The target is a winged helix-turn-helix domain-containing protein from a Deltaproteobacteria bacterium.

Target sequence: MNTHGDKQRQFVLECLQRSSCSIPEFRALGVLHSAARVMELRRVGHRIITEMEWSVAEDGKRHRVGRYTWMGREAEACPPQN

Starting antibody, heavy chain (H:) and light chain (L:), each numbered straight through from its first residue: VH: QVQLVQSGAEVKKPGSSVKVSCKASGGSSSALLISWVRQAPGQGLEWMGWIVMLFGKSNYAQKFQGRVIITADESSNTAYMELNSLKSEDTAVYYCAKDVLIKRRESRSGYAPAFEIWGQGTMVTVSS VL: DIVLTQTPLSLPVSLGDQASISCRSSQSLSSGSGGNQLHWYLQKPGQSPKLLIYKVSNRLSGVPDRFSGSGSGTDFTLKISRVEAEDLGVYFCSQNVQNFEITFGAGTKLELK

Predicted complex (target, then binder):
Amino acid sequence: MNTHGDKQRQFVLECLQRSSCSIPEFRALGVLHSAARVMELRRVGHRIITEMEWSVAEDGKRHRVGRYTWMGREAEACPPQN
Amino acid sequence: QVQLVQSGAEVKKPGSSVKVSCKASGGSSSALLISWVRQAPGQGLEWMGWIVMLFGKSNYAQKFQGRVIITADESSNTAYMELNSLKSEDTAVYYCAKDVLIKRRESRSGYAPAFEIWGQGTMVTVSS
Amino acid sequence: DIVLTQTPLSLPVSLGDQASISCRSSQSLSSGSGGNQLHWYLQKPGQSPKLLIYKVSNRLSGVPDRFSGSGSGTDFTLKISRVEAEDLGVYFCSQNVQNFEITFGAGTKLELK
């Protein structure tokens, strides 16, 4: 899948600043490697937690999947505002 | 504050194509998801597809796969919907709608593509 | 494809009545901790649809509290506790649980007797 890596990272951040998103939800929106985008965001100072939840995959089986939630930037600085 | 302004009404012949524009203004564009929904006279709503404006990823309803092309010009904040091989049953009002990533103080609220902002609609009439 | 079945298709009322509109889904609309992906719209004559309630029961800002939504899984209900004239029009439910692919119910026309 061809990605526009910098744009996908920007999209992930903006989604998470507004609502939590799970890995399957990001995949449906065209972000196939959301874990990598989240790791990159963490490296530049974004606090993002991952919580596990149950999801039903395409094969009908239940799987534990991550849901990402943005908690702001590290340090005391206010999060970027849109 | 966000507004969606659509291009004007069109009259088309069967077999031709139509391209409707939808310009977003008055808000952040970076996480904008635009959907296209149509409504034939006296009928219900029918989702056609959406696009992620930021990187141009589109998804289409199965019924329209192969006939619809949804594109975006991020620099002008404009989405386009093109419907090919028009038939009389394609006569409808075509809406664009902005899916709002619902803003909540609670960080665990899940994403829900609900259509908060709608364009004024574009009437497309297909007749011989 | 997920099919949404609304009942009734036409609901004649008097002003002040309680109204109840059903939306039944062919498959569960649950999306894990994201909740049930069922939304309600009102379309008045000559107007674009307007979002009333998202994710079953969350009223959009500015929607009067006489509107309430409930349900889970496959069965969902929109209630209007005291119908007012501005409530007349066609109500649609919608869902987006499968890869954010959207379908709408056929609509319920709320109209005066």

Every structure and every verdict on binding here was computed; nothing was measured at the bench.

## Trial 1: H:G110T

The parent sequence was changed by H:G110T, in CDR-H3. What followed for binding, by prediction, was impairment, so the parent sequence stayed as it was. G110 had only brushed the target's S19, S20 and R67. T110 had no steady contact at all, and in the light chain L:S33 lost its H-bond to the target's R67. Glycine has no side chain, so even a modest one may have been too bulky for this spot.

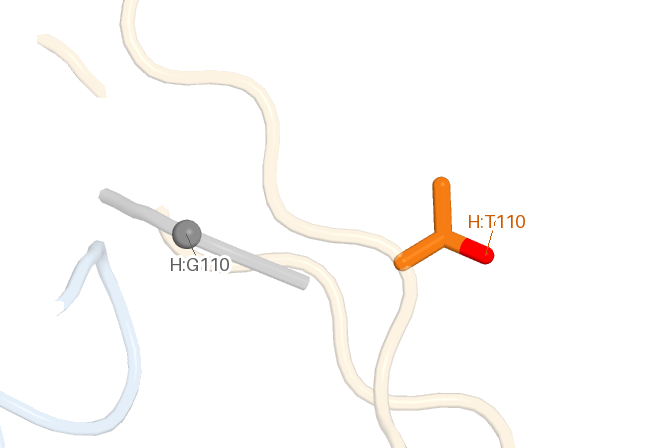
H:G110T, with the old side chain in gray and the new one in orange, the old binder laid onto the new pose; no target residue (these would be blue) is close enough to be drawn. Each close-up shows one of several predicted models, with close polar atoms joined by dashes; only those that persist from model to model count as bonds in the text.

## Trial 2: H:S28V

Next came H:S28V, in CDR-H1. As far as binding the target went, the model judged it detrimental, and it was dropped. Neither S28 nor V28 held a steady contact, so any effect was indirect. Nearby, the backbone of H:S30 gained an H-bond to the target's E14, H:A31 reached F11 and H:V52 reached L29. Against that, H:L54 let go of Q10 and H:Y111 let go of L29. Those gains and losses don't explain the result.

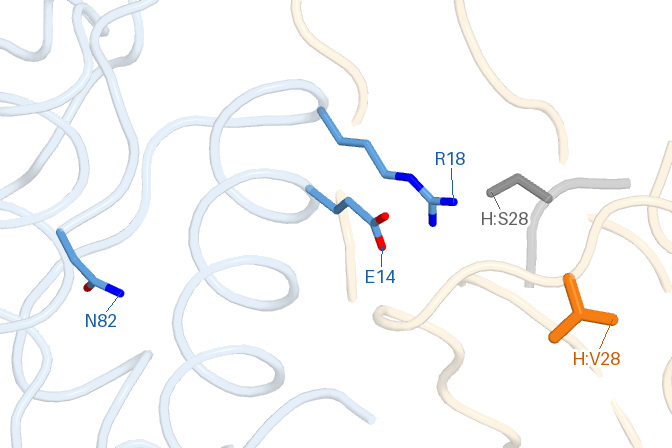
H:S28V, shown with the target's E14, R18 and N82.

## Trial 3: H:L101S and H:Y111F

Two mutations went into CDR-H3 together, H:L101S and H:Y111F. The sequence containing them was predicted to bind the target more tightly, and it became the new parent sequence. L101 had sat against the target's R18, which S101 only grazed. F111 kept Y111's contact with L29 and its backbone pairing with S20, and its backbone added an H-bond to S19. Elsewhere, L:S31 gained an H-bond to E25, while H:F55 lost K7. Phenylalanine is the greasier ring, which may have suited L29, but this trial can't divide the credit between the two mutations.

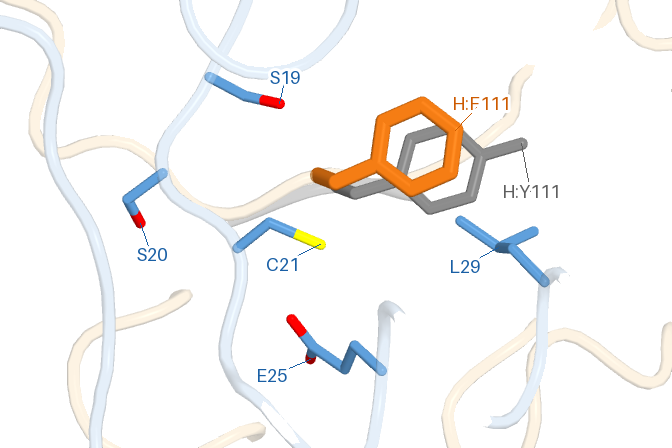
H:Y111F, shown with the target's S19, S20, C21, E25 and L29.

## Trial 4: H:G110S and L:G32N

This trial paired H:G110S, in CDR-H3, with L:G32N, in CDR-L1. For the pair, the model expected binding to fall, and by a large margin, so the parent sequence stood. G110 had grazed the target's S19, S20 and R67, and L:G32 had touched nothing steadily. The variant's predicted pose was too uncertain to say what replaced those contacts. Serine is small, but as with threonine before it, any side chain at 110 may have been too much. The share owed to L:G32N was still open.

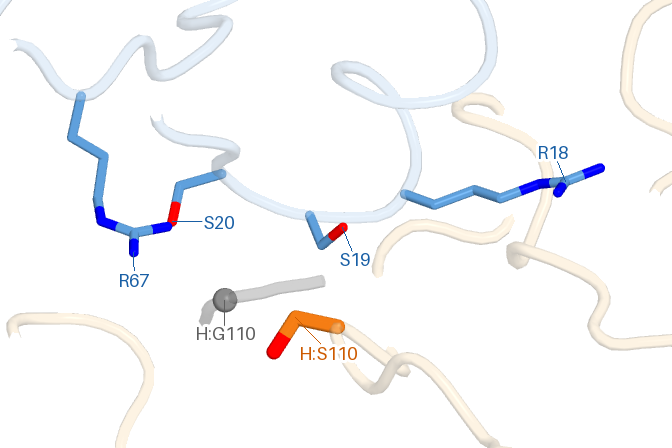
H:G110S, laid onto the earlier design's pose, shown with the target's R18, S19, S20 and R67.

## Trial 5: H:L54V and L:G32N

L:G32N returned, this time beside H:L54V in CDR-H2. The variant's engagement with the target likely faded, again by a large margin, and neither mutation was kept. L54 had nestled against the target's K7, Q10 and F11; V54 merely grazed K7. N32 did find E53, but L:S31 lost its H-bond to E25, L:S33 lost R67, and the backbone of H:R108 lost S20. Valine is shorter than leucine, so it may not have reached the helix as well.

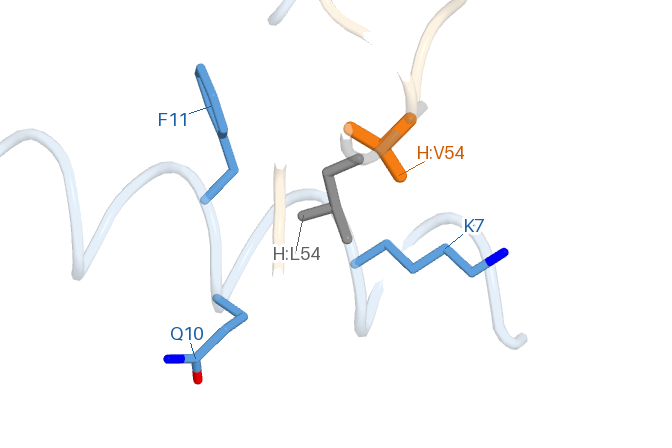
H:L54V, shown with the target's K7, Q10 and F11.

## Trial 6: L:G32N

Now L:G32N was tried alone. Standing against the parent sequence: predicted to underperform it, so the glycine stayed. N32 made only glancing contact with the target's E53, W54 and R67, and L:S31 again lost its H-bond to E25. A side chain here may have disturbed its neighbor, L:S31. The drop was smaller than in trials 4 and 5, which suggests that H:G110S and H:L54V each did harm of their own.

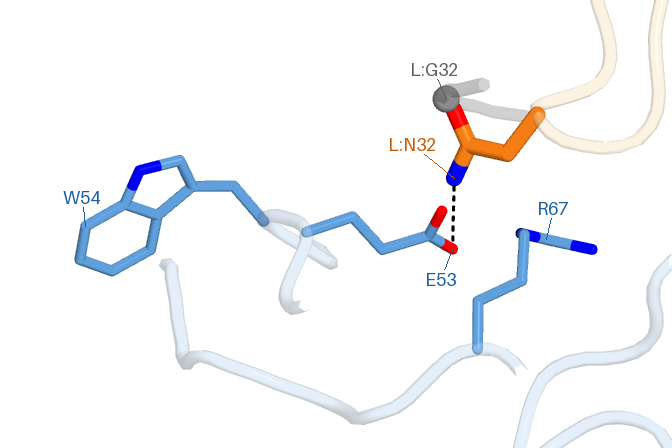
L:G32N, shown with the target's E53, W54 and R67.

## Trial 7: H:P113I

The parent sequence was changed by H:P113I, late in CDR-H3. What followed for binding, by prediction, was enhancement, and I113 was carried forward. Neither P113 nor I113 held a steady contact with the target. The changes came from other residues: H:L32 settled against E14, H:F111 against C15, and the backbone of L:S31 gained an H-bond to R67. Swapping proline's rigid ring for isoleucine may have let the loop settle differently, though that is only an inference.

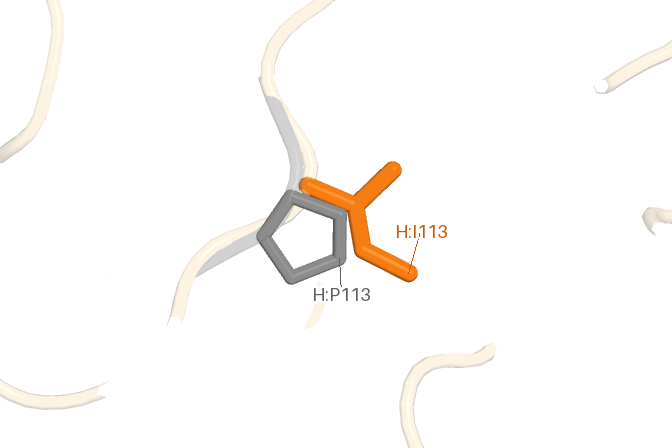
H:P113I, with no target residue close enough to be drawn.

## Trial 8: H:F111G

Trial 8 went back to position 111 with H:F111G. As far as binding the target went, the model called it strongly detrimental, and F111 stayed. F111 had lain against the target's C15 and L29, with backbone H-bonds to S19 and S20. G111 only skimmed S19 and S20. H:L32 also lost E14, H:L54 lost Q10, and the backbone of H:R108 lost S20. Removing the whole aromatic side chain probably left a greasy patch uncovered.

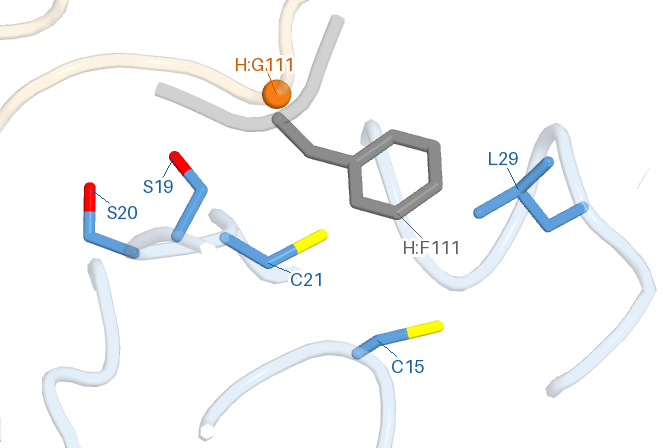
H:F111G, shown with the target's C15, S19, S20, C21 and L29.

## Trial 9: H:R105P and H:E106G

Two neighbors in CDR-H3 changed together, H:R105P and H:E106G. The sequence containing both was predicted to bind the target more tightly, and it became the parent sequence. R105 had only skimmed the target's M71 and G72, and E106 had touched nothing steadily. Afterward, P105 sat against W70, and G106 paired with W70 backbone to backbone. H:S107 gained a similar pairing with S20, and H:R108 now lay against E51. Proline's nonpolar ring plausibly suited tryptophan, but the two mutations were never separated.

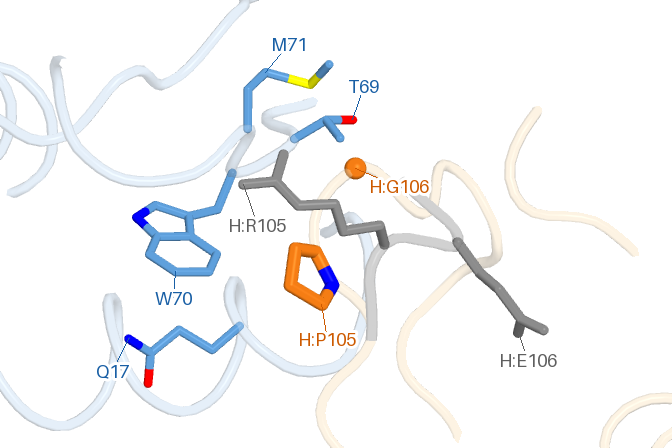
H:R105P and H:E106G, the old binder laid onto the new pose, shown with the target's Q17, T69, W70 and M71.

## Trial 10: L:G34R

L:G34R put a long, charged side chain into CDR-L1. For this mutation, the model expected binding to fall, and G34 was retained. G34 had lightly touched the target's S20, E53 and R67. R34 formed a salt bridge with E25 but also lay near R67, which carries the same charge. Meanwhile L:S31 lost its H-bonds to E25 and R67, and the backbone of L:S33 lost E53. One new salt bridge may not have repaid what so large a side chain displaced.

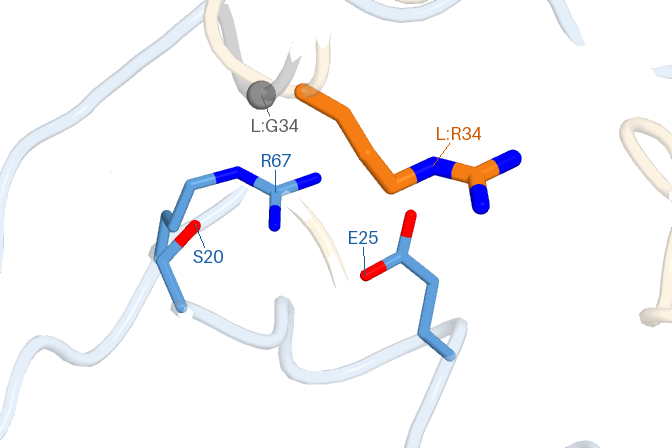
L:G34R, shown with the target's S20, E25 and R67.

## Trial 11: H:S109D and L:G34Y

Position L:34 came up again as L:G34Y, alongside H:S109D in CDR-H3. The variant's engagement with the target likely faded, and the parent sequence held. D109 kept both of S109's H-bonds to the target's S20, and Y34 only glanced off E25 and R67. H:L32 lost F11, E14 and R18, while H:S29, H:S30 and H:A31 picked up contacts with E14 or F11. Tyrosine, like arginine, may have been too large at L:34, but the part played by S109D is unknown.

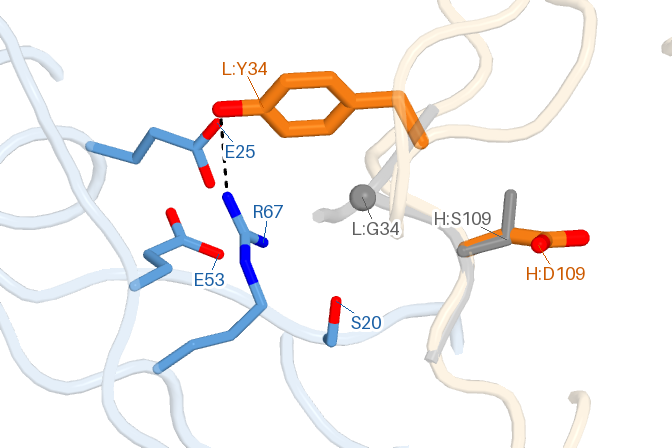
H:S109D and L:G34Y, shown with the target's S20, E25, E53 and R67.

## Trial 12: H:S29F and L:G32N

H:S29F, in CDR-H1, was tested with L:G32N. Standing against the parent sequence: predicted to underperform it, and neither mutation was kept. H:29 held no steady contact before or after. N32 lay against the target's E53, and its side chain H-bonded to the backbone of W54. Yet L:S31 lost its H-bonds to E25 and R67, which again hints that a side chain at L:32 disturbs L:S31. Whether S29F mattered can't be told.

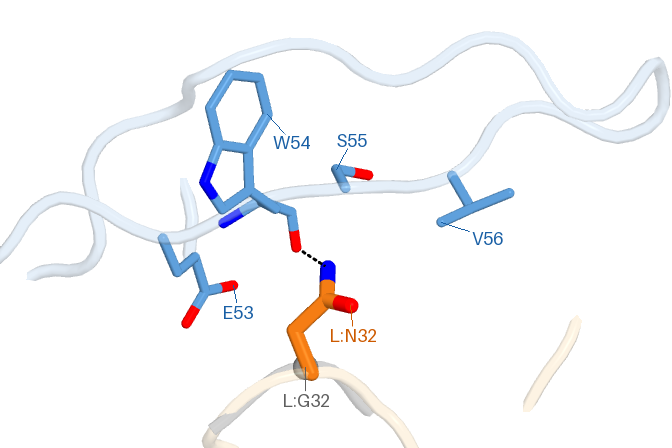
L:G32N, shown with the target's E53, W54, S55 and V56.

## Trial 13: H:K57T and L:G32A

The parent sequence was changed by H:K57T, in CDR-H2, and L:G32A. What followed for binding, by prediction, was impairment, and both were set aside. T57 kept K57's contact with the target's G30 and added L29, so its own contacts don't explain the drop. A32 touched nothing steadily, where G32 had grazed E53. L:S31 once more lost E25 and R67, and H:F111 lost L29. Even alanine's single methyl group may have been too much at L:32.

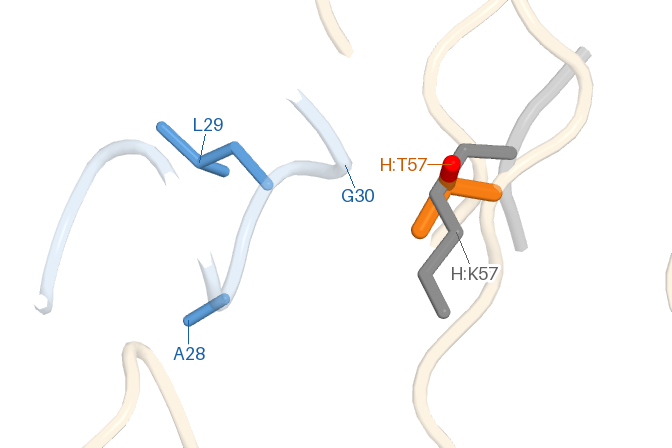
H:K57T, shown with the target's A28, L29 and G30.

## Trial 14: H:R108D

H:R108D reversed a charge in CDR-H3. As far as binding the target went, the prediction was detrimental, so R108 stayed. R108 had formed a salt bridge with the target's E51, and its backbone had H-bonded to S20. D108 held no steady contact, and H:S107 lost its backbone pairing with S20. Aspartate and E51 are both negative, so repulsion probably replaced attraction.

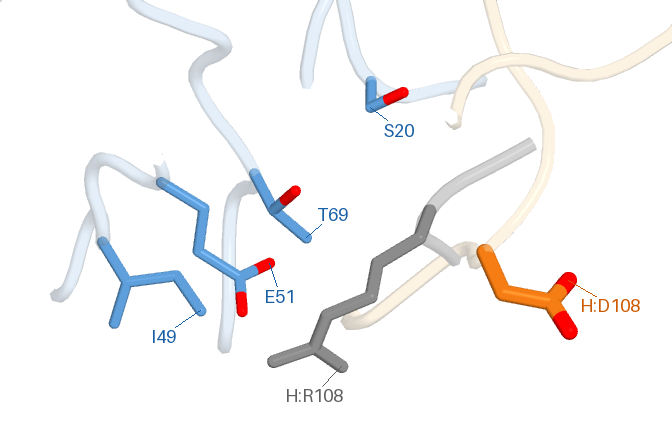
H:R108D, shown with the target's S20, I49, E51 and T69.

## Trial 15: H:S101D

H:S101D returned to a position first changed in trial 3. The sequence containing it was predicted to bind the target with about the same tightness, so the parent sequence was left alone. S101 had only grazed the target's R18, whereas D101 formed a salt bridge with it, and L:N99 gained A28. The charges match well, but H:D99 already paired with R18, so a second acid may have added little.

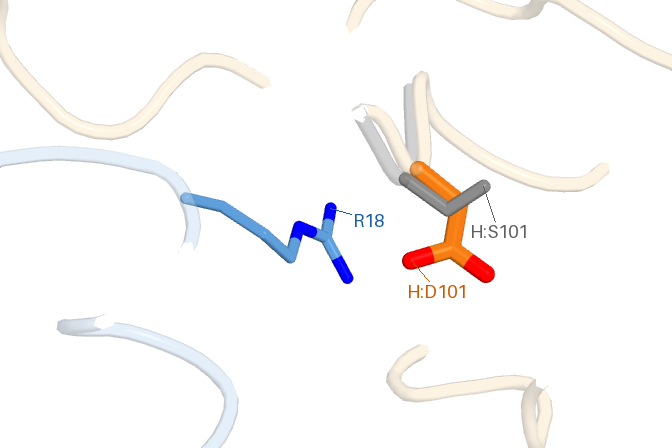
H:S101D, shown with the target's R18.

## Where it ended

The best design overall was the one from trial 9, carrying H:L101S, H:R105P, H:E106G, H:Y111F and H:P113I, and it was predicted to bind far better than the start: VH: QVQLVQSGAEVKKPGSSVKVSCKASGGSSSALLISWVRQAPGQGLEWMGWIVMLFGKSNYAQKFQGRVIITADESSNTAYMELNSLKSEDTAVYYCAKDVSIKRPGSRSGFAIAFEIWGQGTMVTVSS VL: DIVLTQTPLSLPVSLGDQASISCRSSQSLSSGSGGNQLHWYLQKPGQSPKLLIYKVSNRLSGVPDRFSGSGSGTDFTLKISRVEAEDLGVYFCSQNVQNFEITFGAGTKLELK

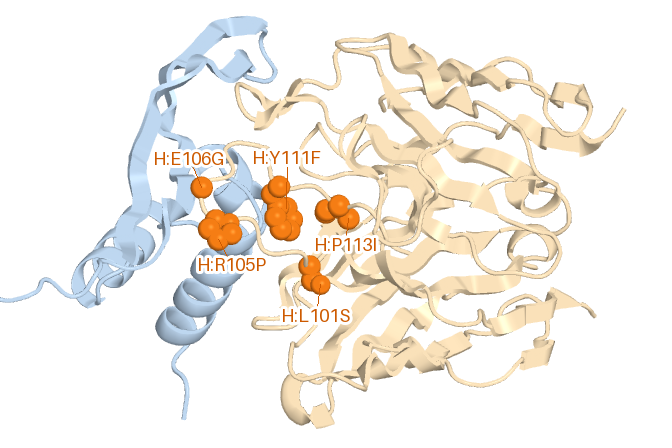
The whole final complex, target in pale blue and binder in pale orange, with the side chains that differ from the start as orange spheres.

## What this target wants from a binder

The predictions favor a CDR-H3 that does several jobs. Position H:111 wants an aromatic ring against the target's C15 and L29; glycine there was heavily penalized. H:108 wants a positive charge facing E51, not a negative one. P105 and G106 looked good beside W70, but only as a pair. H:110 is best left as glycine: threonine hurt alone, and serine hurt in company. H:101 tolerated serine or aspartate about equally, and H:113 favored isoleucine over proline without touching the target.

In CDR-H2, H:54 favors leucine's reach toward F11 and Q10 over valine, though valine was tested only alongside L:G32N.

In CDR-L1, the predictions favor keeping glycine at L:32 and L:34. Every replacement tried there came out worse, though only L:G32N and L:G34R were tested alone. Each time the pose could be read, a side chain at L:32 cost L:S31 its H-bond to E25. Above all, a new contact is not proof of a better binder: L:G34R gained a salt bridge and was still predicted to bind less well.